# Substitutions in an antibody Fv against a bacterial DUF211 protein

A histidine on a β-strand, its ring able both to pack and to hydrogen-bond, is the most distinctive residue of this site on a bacterial DUF211 domain-containing protein. The site also takes in other strand residues, part of a helix and a little loop.

Target sequence: MVFVKRIVLDVLKPHQPNALEFSSSIAKAGSDYRVHLTVIEVDERTETLQIEVVGNAIDFEAVQSTISDMGGSLHSIDEVEVQSETDAG

Starting Fv, heavy and light variable domains: VH: EVQLVESGAEVKKPGSSVKVSCKASGDSFLAYAISWVRQAPGQGLEWMGGILPLFGAANYAQKFQGRVTITADESTSTAYMELSSLRSEDTAVYYCARQPLFPKLAPDEGGALGVWGQGTTVTVSS VL: QSALTQPASVSGSLGQSVTISCTGSSSDVGGLFGISWYQQHPGKAPNLMIYDTKRASGVSNRFSGSKSGNTASLTISGLQAEDEADYYCSSLIDLPIFVFGGGTKLTVL

Backbone model:
């Protein structure tokens, strides 16, 4: 079995919620997630973000739905890291 | 050369189900998302749903929620779309199409649906 | 959220140019991958022509994409008989979710 350890996402976010609230909510989608959010571009109504999520077994659907619930849009997956059989959870 | 090959035409009765397959050849199956797009006779293109096989994550258009199930089998590089409770208005051509999951590594397609199956005609008649 | 509006039909004579419009939101047109354009001949699968303002591989330079405000445009120059087809614009809403415009039938006179 393989587990997702790290994803890097290209996300379009409305100006609200702010970056801290946005990244915090994503981190709460799993018990051990660490989230790194970089603002790439800001325009009149939105912000383009690169979001890194690190964990032992990332639930992609949970991350994506959290982003969606806050009004964000996932536009691409830039990086993915997976690992076989070593994750205890 | 990359191809998406769909299963053959189907004739179904109202109330039954249909399952269409979409087999990818060539590139890594996990590097793409697979979408299903249908087209009723004389009508436009309608996105039904899609799947990210790498994550096993499927999304469905609201119109089809509860009737459509999209799955993927990595070992055979095949995606499936099953539509239940068929009605005459489900008569259409059903296309599979793919887009890159990593579009920055796919400069010839970006985030678009760059490769399409030839379509599967599903006819629902009593 | 996204509704993409295209004219139902356009026409032009051989050798002329035509432009097909697609109006959406700023996030559709100005997004990372913008608006994509597909050509569909009768009985055939759609074929990717343009993504954002770039030509897909193998597409004739008679086809060009542009954008301004909330409108993307597909321009076909030097119209040929084989250009007669249906043309669809699309936008990526949230991976892997797409929306399509209603389609534009191009008639070559």
């Amino acid at each position: 079995m393989v587990f997702v350890k790290r994803i890097v996402l290209d996300v379009l976010k409305p100006h609200q919620p702010n970056a801290l609230e946005f990244s915090s909510s994503i981190a709460k989608a799993g018990s051990d997630y660490r989230v790194h959010l970089t603002v790439i571009e800001v325009d009149e109504r939105t912000e383009t973000l690169q979001i890194e999520v690190v964990g032992n077994a990332i639930d992609f659907e949970a991350v994506q739905s959290t982003i969606s619930d806050m009004g964000g849009s996932l536009h691409s997956i830039d990086e993915v890291e997976v690992q076989s059989e070593t994750d205890a959870g | 050369e990359v191809q998406l090959v769909e299963s053959g035409a189907e004739v179904k009765k109202p109330g039954s189900s249909v399952k269409v397959s979409c087999k990818a050849s060539g590139d890594s199956f996990l590097a793409y998302a697979i979408s299903w797009v249908r087209q009723a006779p004389g009508q436009g293109l309608e996105w039904m749903g899609g799947i990210l096989p790498l994550f096993g994550a499927a999304n469905y258009a609201q119109k089809f929620q509860g009737r459509v199930t999209i799955t993927a089998d990595e070992s055979t590089s095949t995606a499936y779309m099953e539509l239940s409770s068929l009605r005459s208005e489900d008569t259409a051509v059903y296309y599979c199409a793919r887009q890159p999951l990593f579009p920055k590594l796919a400069p010839d397609e970006g985030g678009a649906l760059g490769v399409w199956g030839q379509g599967t005609t599903v006819t629902v008649s009593s | 959220q996204s509704a993409l509006t295209q004219p139902a039909s356009v026409s032009g004579s051989l050798g002329q140019s035509v432009t097909i419009s697609c109006t959406g939101s700023s996030s559709d047109v100005g997004g990372l991958f913008g608006i994509s354009w597909y050509q569909q001949h009768p009985g055939k699968a759609p074929n990717l022509m343009i993504y954002d303002t770039k030509r897909a591989s193998g597409v004739s330079n008679r086809f060009s994409g542009s954008k301004s405000g909330n409108t993307a445009s597909l321009t076909i120059s030097g119209l040929q008989a084989e250009d007669e087809a249906d043309y669809y614009c699309s936008s990526l809403i949230d991976l892997p979710i797409f929306v399509f415009g209603g389609g534009t039938k191009l008639t070559v006179l």

The structures and binding effects described here all come from computation, and none is measured. Numbering runs sequentially along each chain, not by an antibody scheme. Binder residues are marked heavy or light, and each mutant is built on and compared with the baseline, the best design so far.

## Heavy F55V and light I93Y

Heavy F55V with light I93Y is predicted to be harmful. The pair removes an aromatic ring from CDR-H2 and adds one to CDR-L3. Neither the starting design nor the mutant can be placed reliably on the target, so contacts offer no explanation. The starting design remains the baseline.

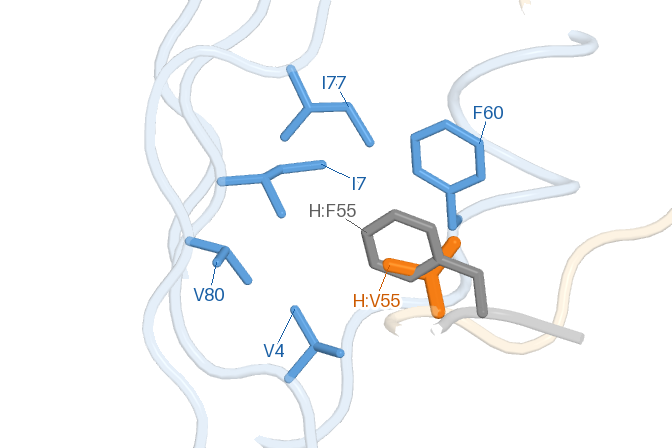
Heavy F55V is shown near target V4, I7, F60, I77 and V80, with the old side chain gray, the new one orange and target residues blue. Each close-up shows one of several predicted models, with close polar atoms joined by dashes; the text goes by what most predictions agree on, which may be fewer bonds.

## Light L32F and I93T

Light L32F and I93T are predicted to be harmless together. The new CDR-L1 phenylalanine rests against target H75, while the CDR-L3 threonine grazes target S73 and L74. The baseline has no dependable pose for comparison, and neither substitution is kept.

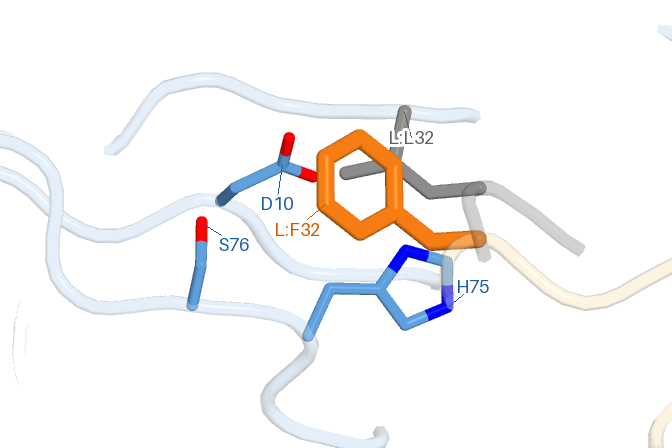
Light L32F is shown with target D10, H75 and S76.

## Light S27D, V29I, G30E and F33P

With light S27D, V29I, G30E and F33P, all in CDR-L1, the Fv is predicted to bind better. Unlike the starting design, it has a defined pose: light P33 lies against target H75, and light D27 brushes target R45 and T46. Light I29 and E30 make no lasting contact. Adding proline and removing glycine may restrict the loop to a useful shape, but no single substitution can be credited. All four enter the baseline.

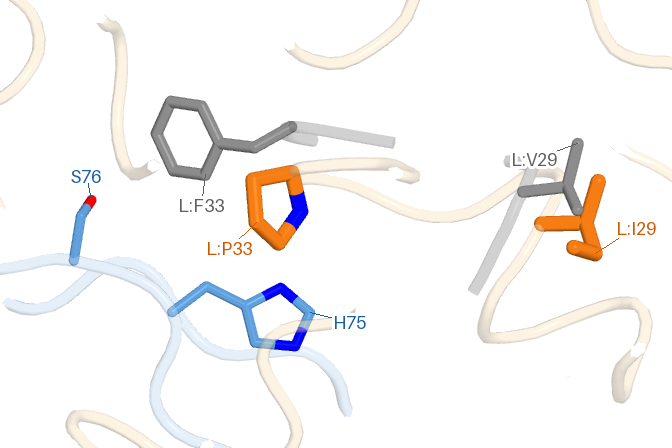
Light F33P and V29I appear with target H75 and S76.

## Heavy L54Y and light S26H

The heavy L54Y, light S26H mutant is predicted to bind about as well as the baseline. In CDR-H2, leucine sits against target V80, whereas tyrosine only skims target V2, V4 and V82. In CDR-L1, serine's hydrogen bond to target R45 gives way to histidine's faint contact with target D43.

Elsewhere, heavy F55 loses target V4 and heavy A57 loses target F60, while light D27 gains packing with target L12 and T46 and a hydrogen bond to the latter. These changes may cancel. The baseline stands.

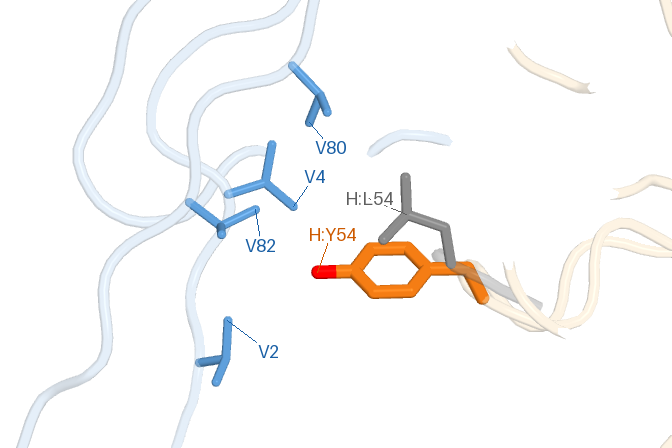
Heavy L54Y is drawn beside target V2, V4, V80 and V82.

## Heavy L101I and light L32F

Combining heavy L101I and light L32F is predicted to be harmless. Either side chain at heavy 101, in CDR-H3, meets target I77, and the hydrogen bond between their main chains persists. Light 32 likewise keeps its backbone hydrogen bond to target H75. Preserving these bonds may explain the tolerance. Neither substitution is carried forward.

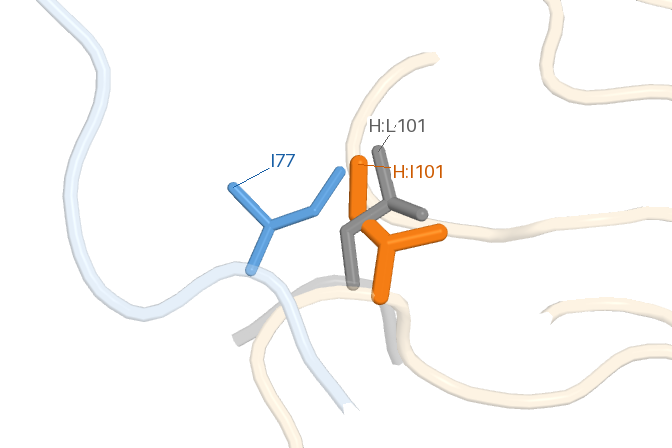
Heavy L101I is shown next to target I77.

## Heavy F55L, F102W and P103N, light P33A

The mutant carrying heavy F55L, F102W and P103N with light P33A is expected to be a weaker binder. In the baseline, heavy F55 nestles among target V4, I7, F60, I77 and V80, a hydrophobic patch spanning strands and helix. Heavy F102 meets target I77 and V80, heavy P103 meets target S76, and light P33 meets target H75. The mutant's pose is uncertain, so the loss cannot be traced to a particular contact. It is set aside.

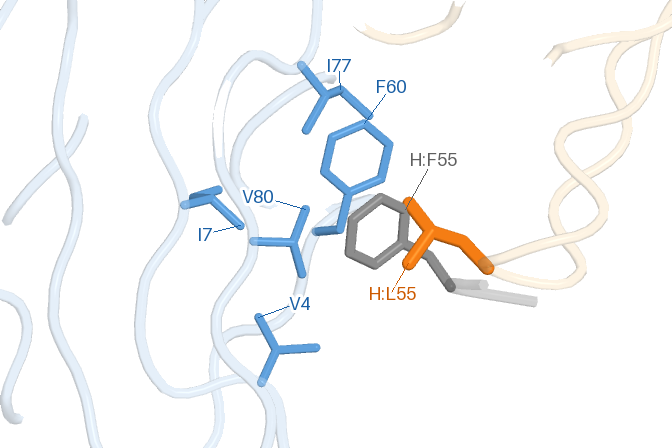
Heavy F55L appears among target V4, I7, F60, I77 and V80.

## Heavy F55L, A57I and P103L, light I93Y

Heavy F55L, A57I and P103L plus light I93Y give an Fv that is predicted to bind more weakly. Besides replacing the heavy F55 ring and heavy P103, this set enlarges heavy A57, which fits against target F60 and E61, and light I93, which grazes target S73 and H75. Lost aromatic packing or crowding at the helix could be responsible, but there is no reliable pose to check. The baseline is unchanged.

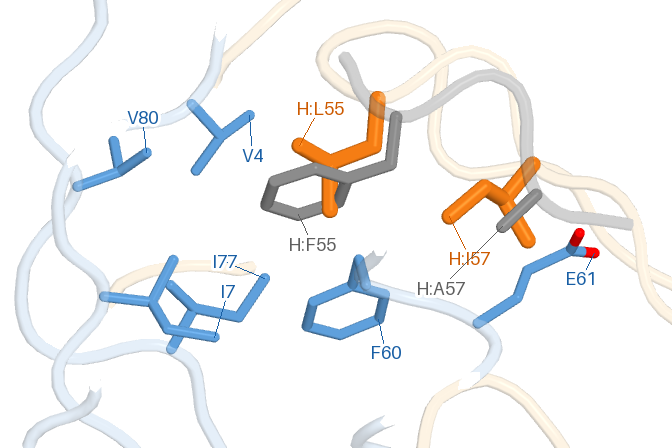
Heavy F55L and A57I are shown with target V4, I7, F60, E61, I77 and V80.

## Light S26G

Light S26G is predicted to be helpful. The CDR-L1 serine hydrogen-bonds to target R45, while glycine has no persistent target contact. Light L32 also loses its backbone bond to target H75, and heavy K104 gains packing against target D78. The contacts do not readily explain the gain, though glycine may let the loop settle more comfortably. The substitution joins the baseline.

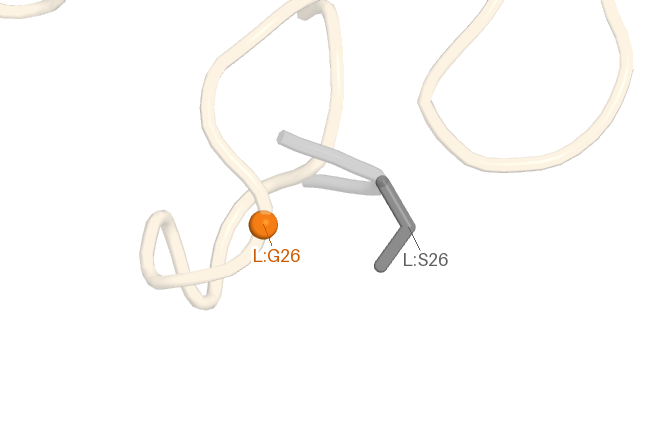
Light S26G is shown with the earlier binder overlaid on the mutant's pose and no target residue near enough to draw.

## Heavy F102N

With heavy F102N, the Fv is predicted to bind more tightly. The CDR-H3 phenylalanine lies across target I77, E79 and V80; asparagine instead sits against target D78 and hydrogen-bonds to its backbone. Light L95 gains contact with target S76, while heavy K104 loses its packing with target D78. This stretch of strand seems to suit a compact polar partner better than a hydrophobic ring. Heavy N102 is carried forward.

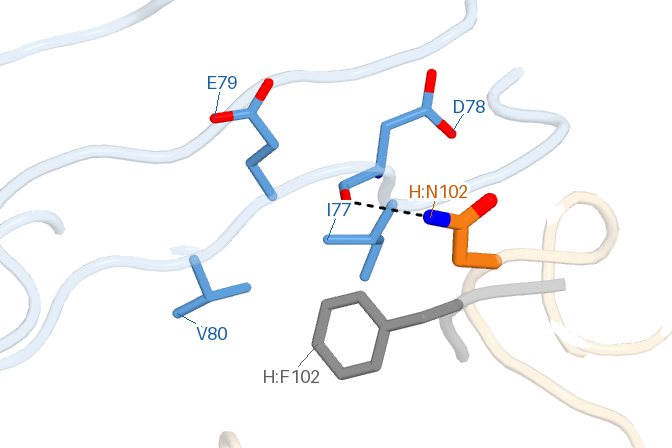
Heavy F102N is drawn along target I77, D78, E79 and V80.

## Heavy L54W and A58R, light E30W and L92Q

Together, heavy L54W and A58R and light E30W and L92Q are predicted to be harmful. Heavy 54 moves from target V80 to V2 and V82, and neighboring heavy F55 loses target V4. Heavy R58, like alanine, only brushes target E61 and forms no salt bridge.

Light E30 by now touches target L12 and hydrogen-bonds to target S73; tryptophan packs more widely but forfeits that side-chain bond. Light Q92 gains a bond to the backbone of target H75. The bulky rings may disturb more than they add, although their effects are not isolated. None of the four is kept.

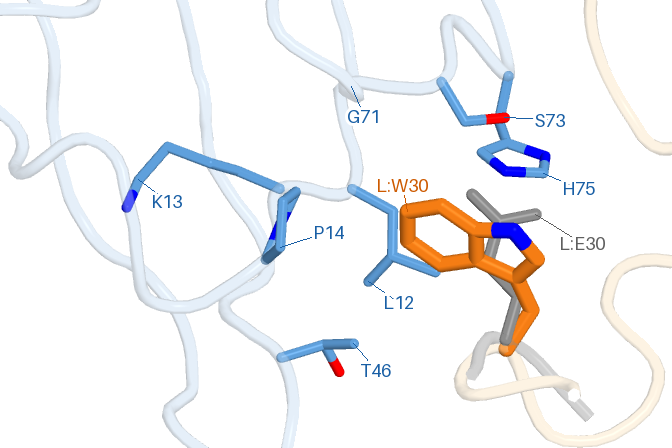
Light E30W is shown with nearby target residues including L12, T46, S73 and H75.

## Heavy K104R

Heavy K104R is predicted to be harmless. Both side chains form a salt bridge from CDR-H3 to target D78, and arginine adds packing against it. The shared positive charge probably matters more than the shape. Lysine stays in the baseline.

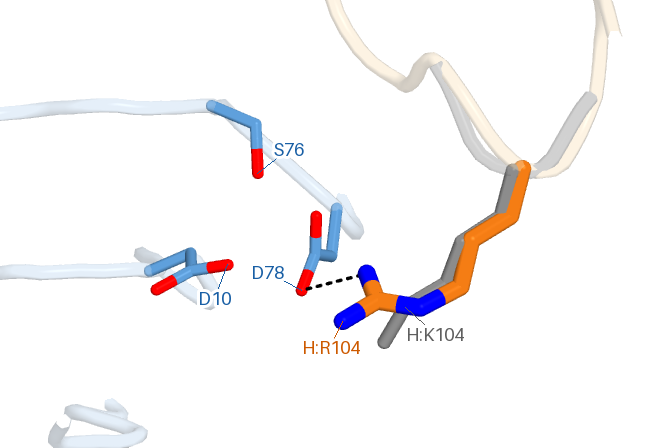
Heavy K104R appears with target D10, S76 and D78.

## Heavy L101F

The heavy L101F mutant is predicted to bind worse. Phenylalanine retains leucine's main-chain bond and packing with target I77 and also reaches target V80, but light E30 loses contact with target L12. Since isoleucine appears tolerated here, the larger ring may shift the fit of the Fv. Leucine is retained.

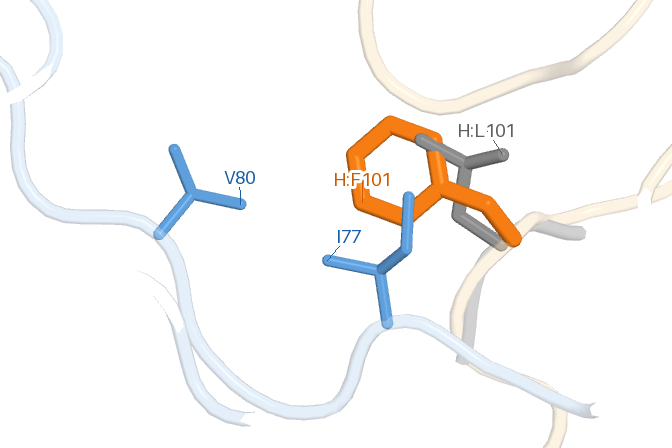
Heavy L101F is shown beside target I77 and V80.

## Light L92H

Light L92H is predicted to leave binding about the same. Either residue at this CDR-L3 position scarcely reaches target H75. Heavy N102 loses its bond to the backbone of target D78, and light D94 loses its bonds to target Q64 and S68, which suggests that these particular hydrogen bonds are dispensable. The baseline does not change.

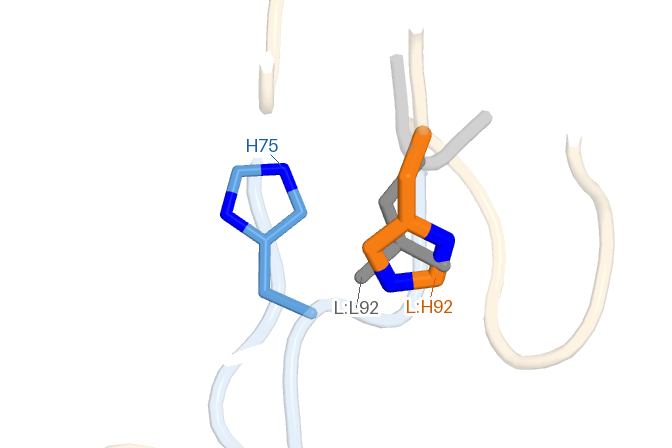
Light L92H is drawn with target H75.

## Heavy N102L and light I93T

An Fv with heavy N102L and light I93T is expected to be a weaker binder. Leucine spreads over target I77, D78 and E79 but cannot make asparagine's side-chain hydrogen bond. Neighboring heavy L101 loses its main-chain bond with target I77, and light D94 its bonds to target Q64 and S68. Light 93 remains marginal, and its threonine also belongs to an earlier harmless pair, so heavy N102L is the likelier cause. Both are dropped.

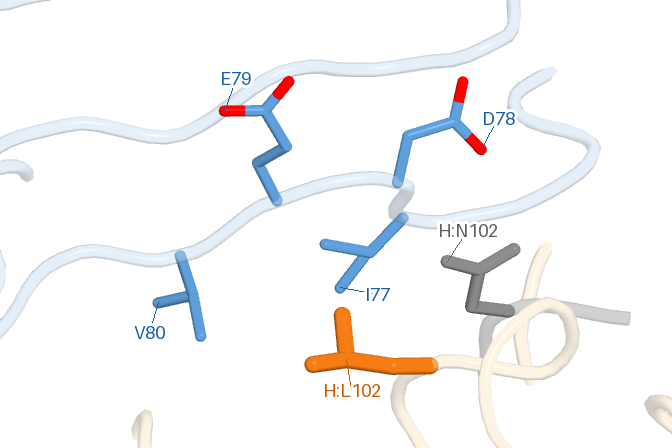
Heavy N102L appears alongside target I77, D78, E79 and V80.

## Heavy F55M and A57G, light E30Y and I93H

With heavy F55M and A57G and light E30Y and I93H, the mutant is predicted to bind far worse. Methionine touches target F60 and V80 but gives up the ring's contacts with target V4, I7 and I77. Glycine loses alanine's hold on target F60 and E61.

Light Y30 packs more broadly and trades a hydrogen bond to target S73 for one to the backbone of target G71, while light H93 gains a backbone bond to target S73. Thinner coverage of the hydrophobic patch is a plausible cause, but the four changes cannot be separated. The baseline holds.

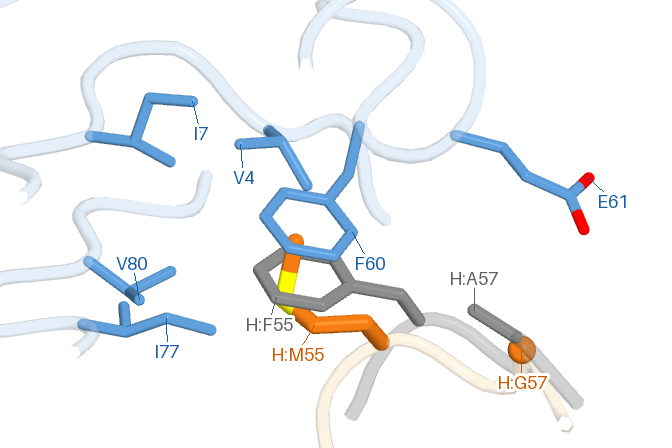
Heavy F55M and A57G are drawn with target V4, I7, F60, E61, I77 and V80.

## Light I29V and L95F

Pairing light I29V with L95F is predicted to be harmful. In this baseline light I29 rests on target P14 and T46, contacts the shorter valine does not sustain. In CDR-L3, light F95 keeps the backbone bonds to target Q64 and L74 but exchanges packing with target S76 for H75. Either substitution could contribute, and neither is adopted.

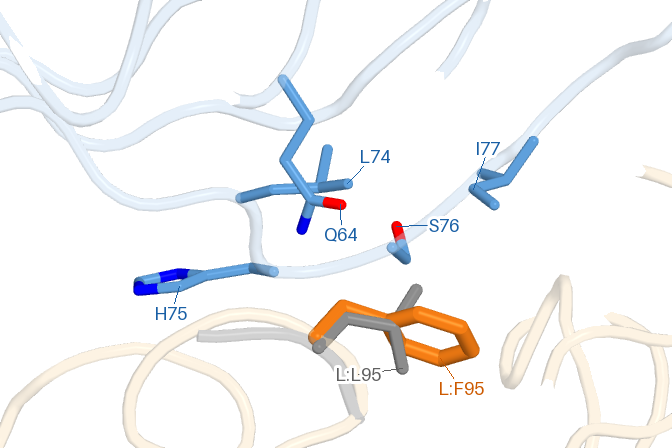
Light L95F, from the double mutant, is shown with target Q64, L74, H75, S76 and I77.

## Light L95F

Carrying light L95F alone, the Fv is predicted to bind more weakly. The backbone bonds and the packing with target L74 and I77 survive, and contact again shifts from target S76 to H75. The ring thus has a cost of its own, perhaps because branched leucine fits the strand more closely. Leucine stays.

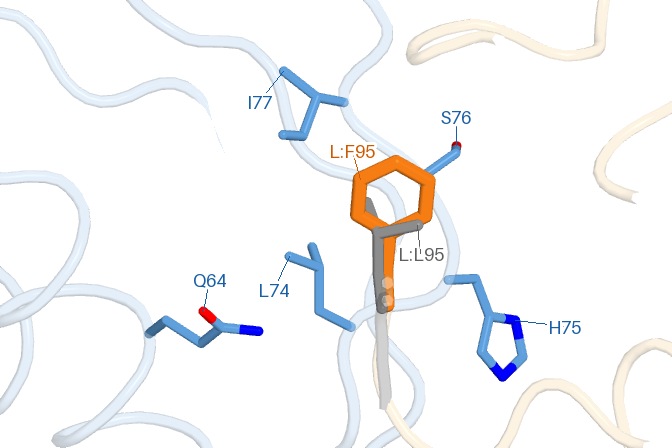
Light L95F alone is shown with target Q64, L74, H75, S76 and I77.

## Heavy L52I and light L92N

The mutant with heavy L52I and light L92N is expected to be a stronger binder. In CDR-H2, isoleucine keeps leucine's contact with target F60 and adds target I77. Light 92 goes from grazing target H75 to having no stable contact.

Target S76 gains hydrogen bonds from heavy N102, heavy K104 and the backbone of heavy L101. Meanwhile heavy N102 releases the backbone of target D78, and light D94 releases target Q64 and S68. Fuller hydrophobic packing and the rearranged polar network may both help, but neither substitution is tested alone. Both are kept.

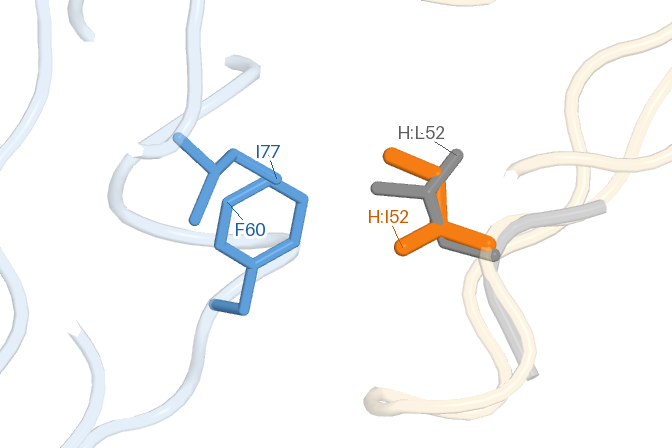
Heavy L52I is shown with target F60 and I77.

## The resulting design

This last mutant is the best overall and is predicted to bind far better than the starting design, with a confidently modelled interface. It carries heavy L52I and F102N and light S26G, S27D, V29I, G30E, F33P and L92N.

Final sequence: VH: EVQLVESGAEVKKPGSSVKVSCKASGDSFLAYAISWVRQAPGQGLEWMGGIIPLFGAANYAQKFQGRVTITADESTSTAYMELSSLRSEDTAVYYCARQPLNPKLAPDEGGALGVWGQGTTVTVSS VL: QSALTQPASVSGSLGQSVTISCTGSGDDIEGLPGISWYQQHPGKAPNLMIYDTKRASGVSNRFSGSKSGNTASLTISGLQAEDEADYYCSSNIDLPIFVFGGGTKLTVL

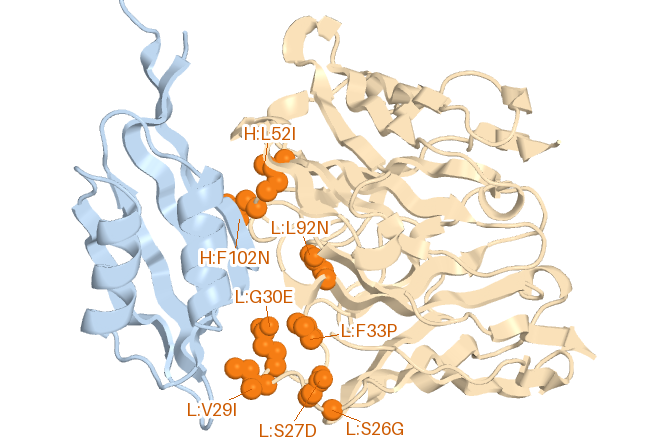
The whole final complex is shown with the target pale blue, the binder pale orange and side chains that differ from the start as orange spheres.

## What this target wants from a binder

The predictions favor hydrophobic cover for the patch around target F60, I77 and V80: phenylalanine at heavy 55, isoleucine at heavy 52 and a small alanine at heavy 57 against the helix.

Along the strand from target L74 to D78, they favor main-chain hydrogen bonds from aliphatic residues, with leucine at light 95 and leucine or isoleucine at heavy 101. Beside these, a compact polar residue at heavy 102 can bond to target S76, and a positive charge at heavy 104 pairs with target D78 and, in the final model, D10. In CDR-L1, light I29 covers target P14, R45 and T46, light E30 reaches target L12 and H75, and glycine is preferred to serine at light 26.

The predictions disfavor phenylalanine at heavy 101 or light 95 and a hydrophobic side chain at heavy 102. Every mutant that replaces heavy F55 is also predicted to bind worse, although each carries other substitutions too.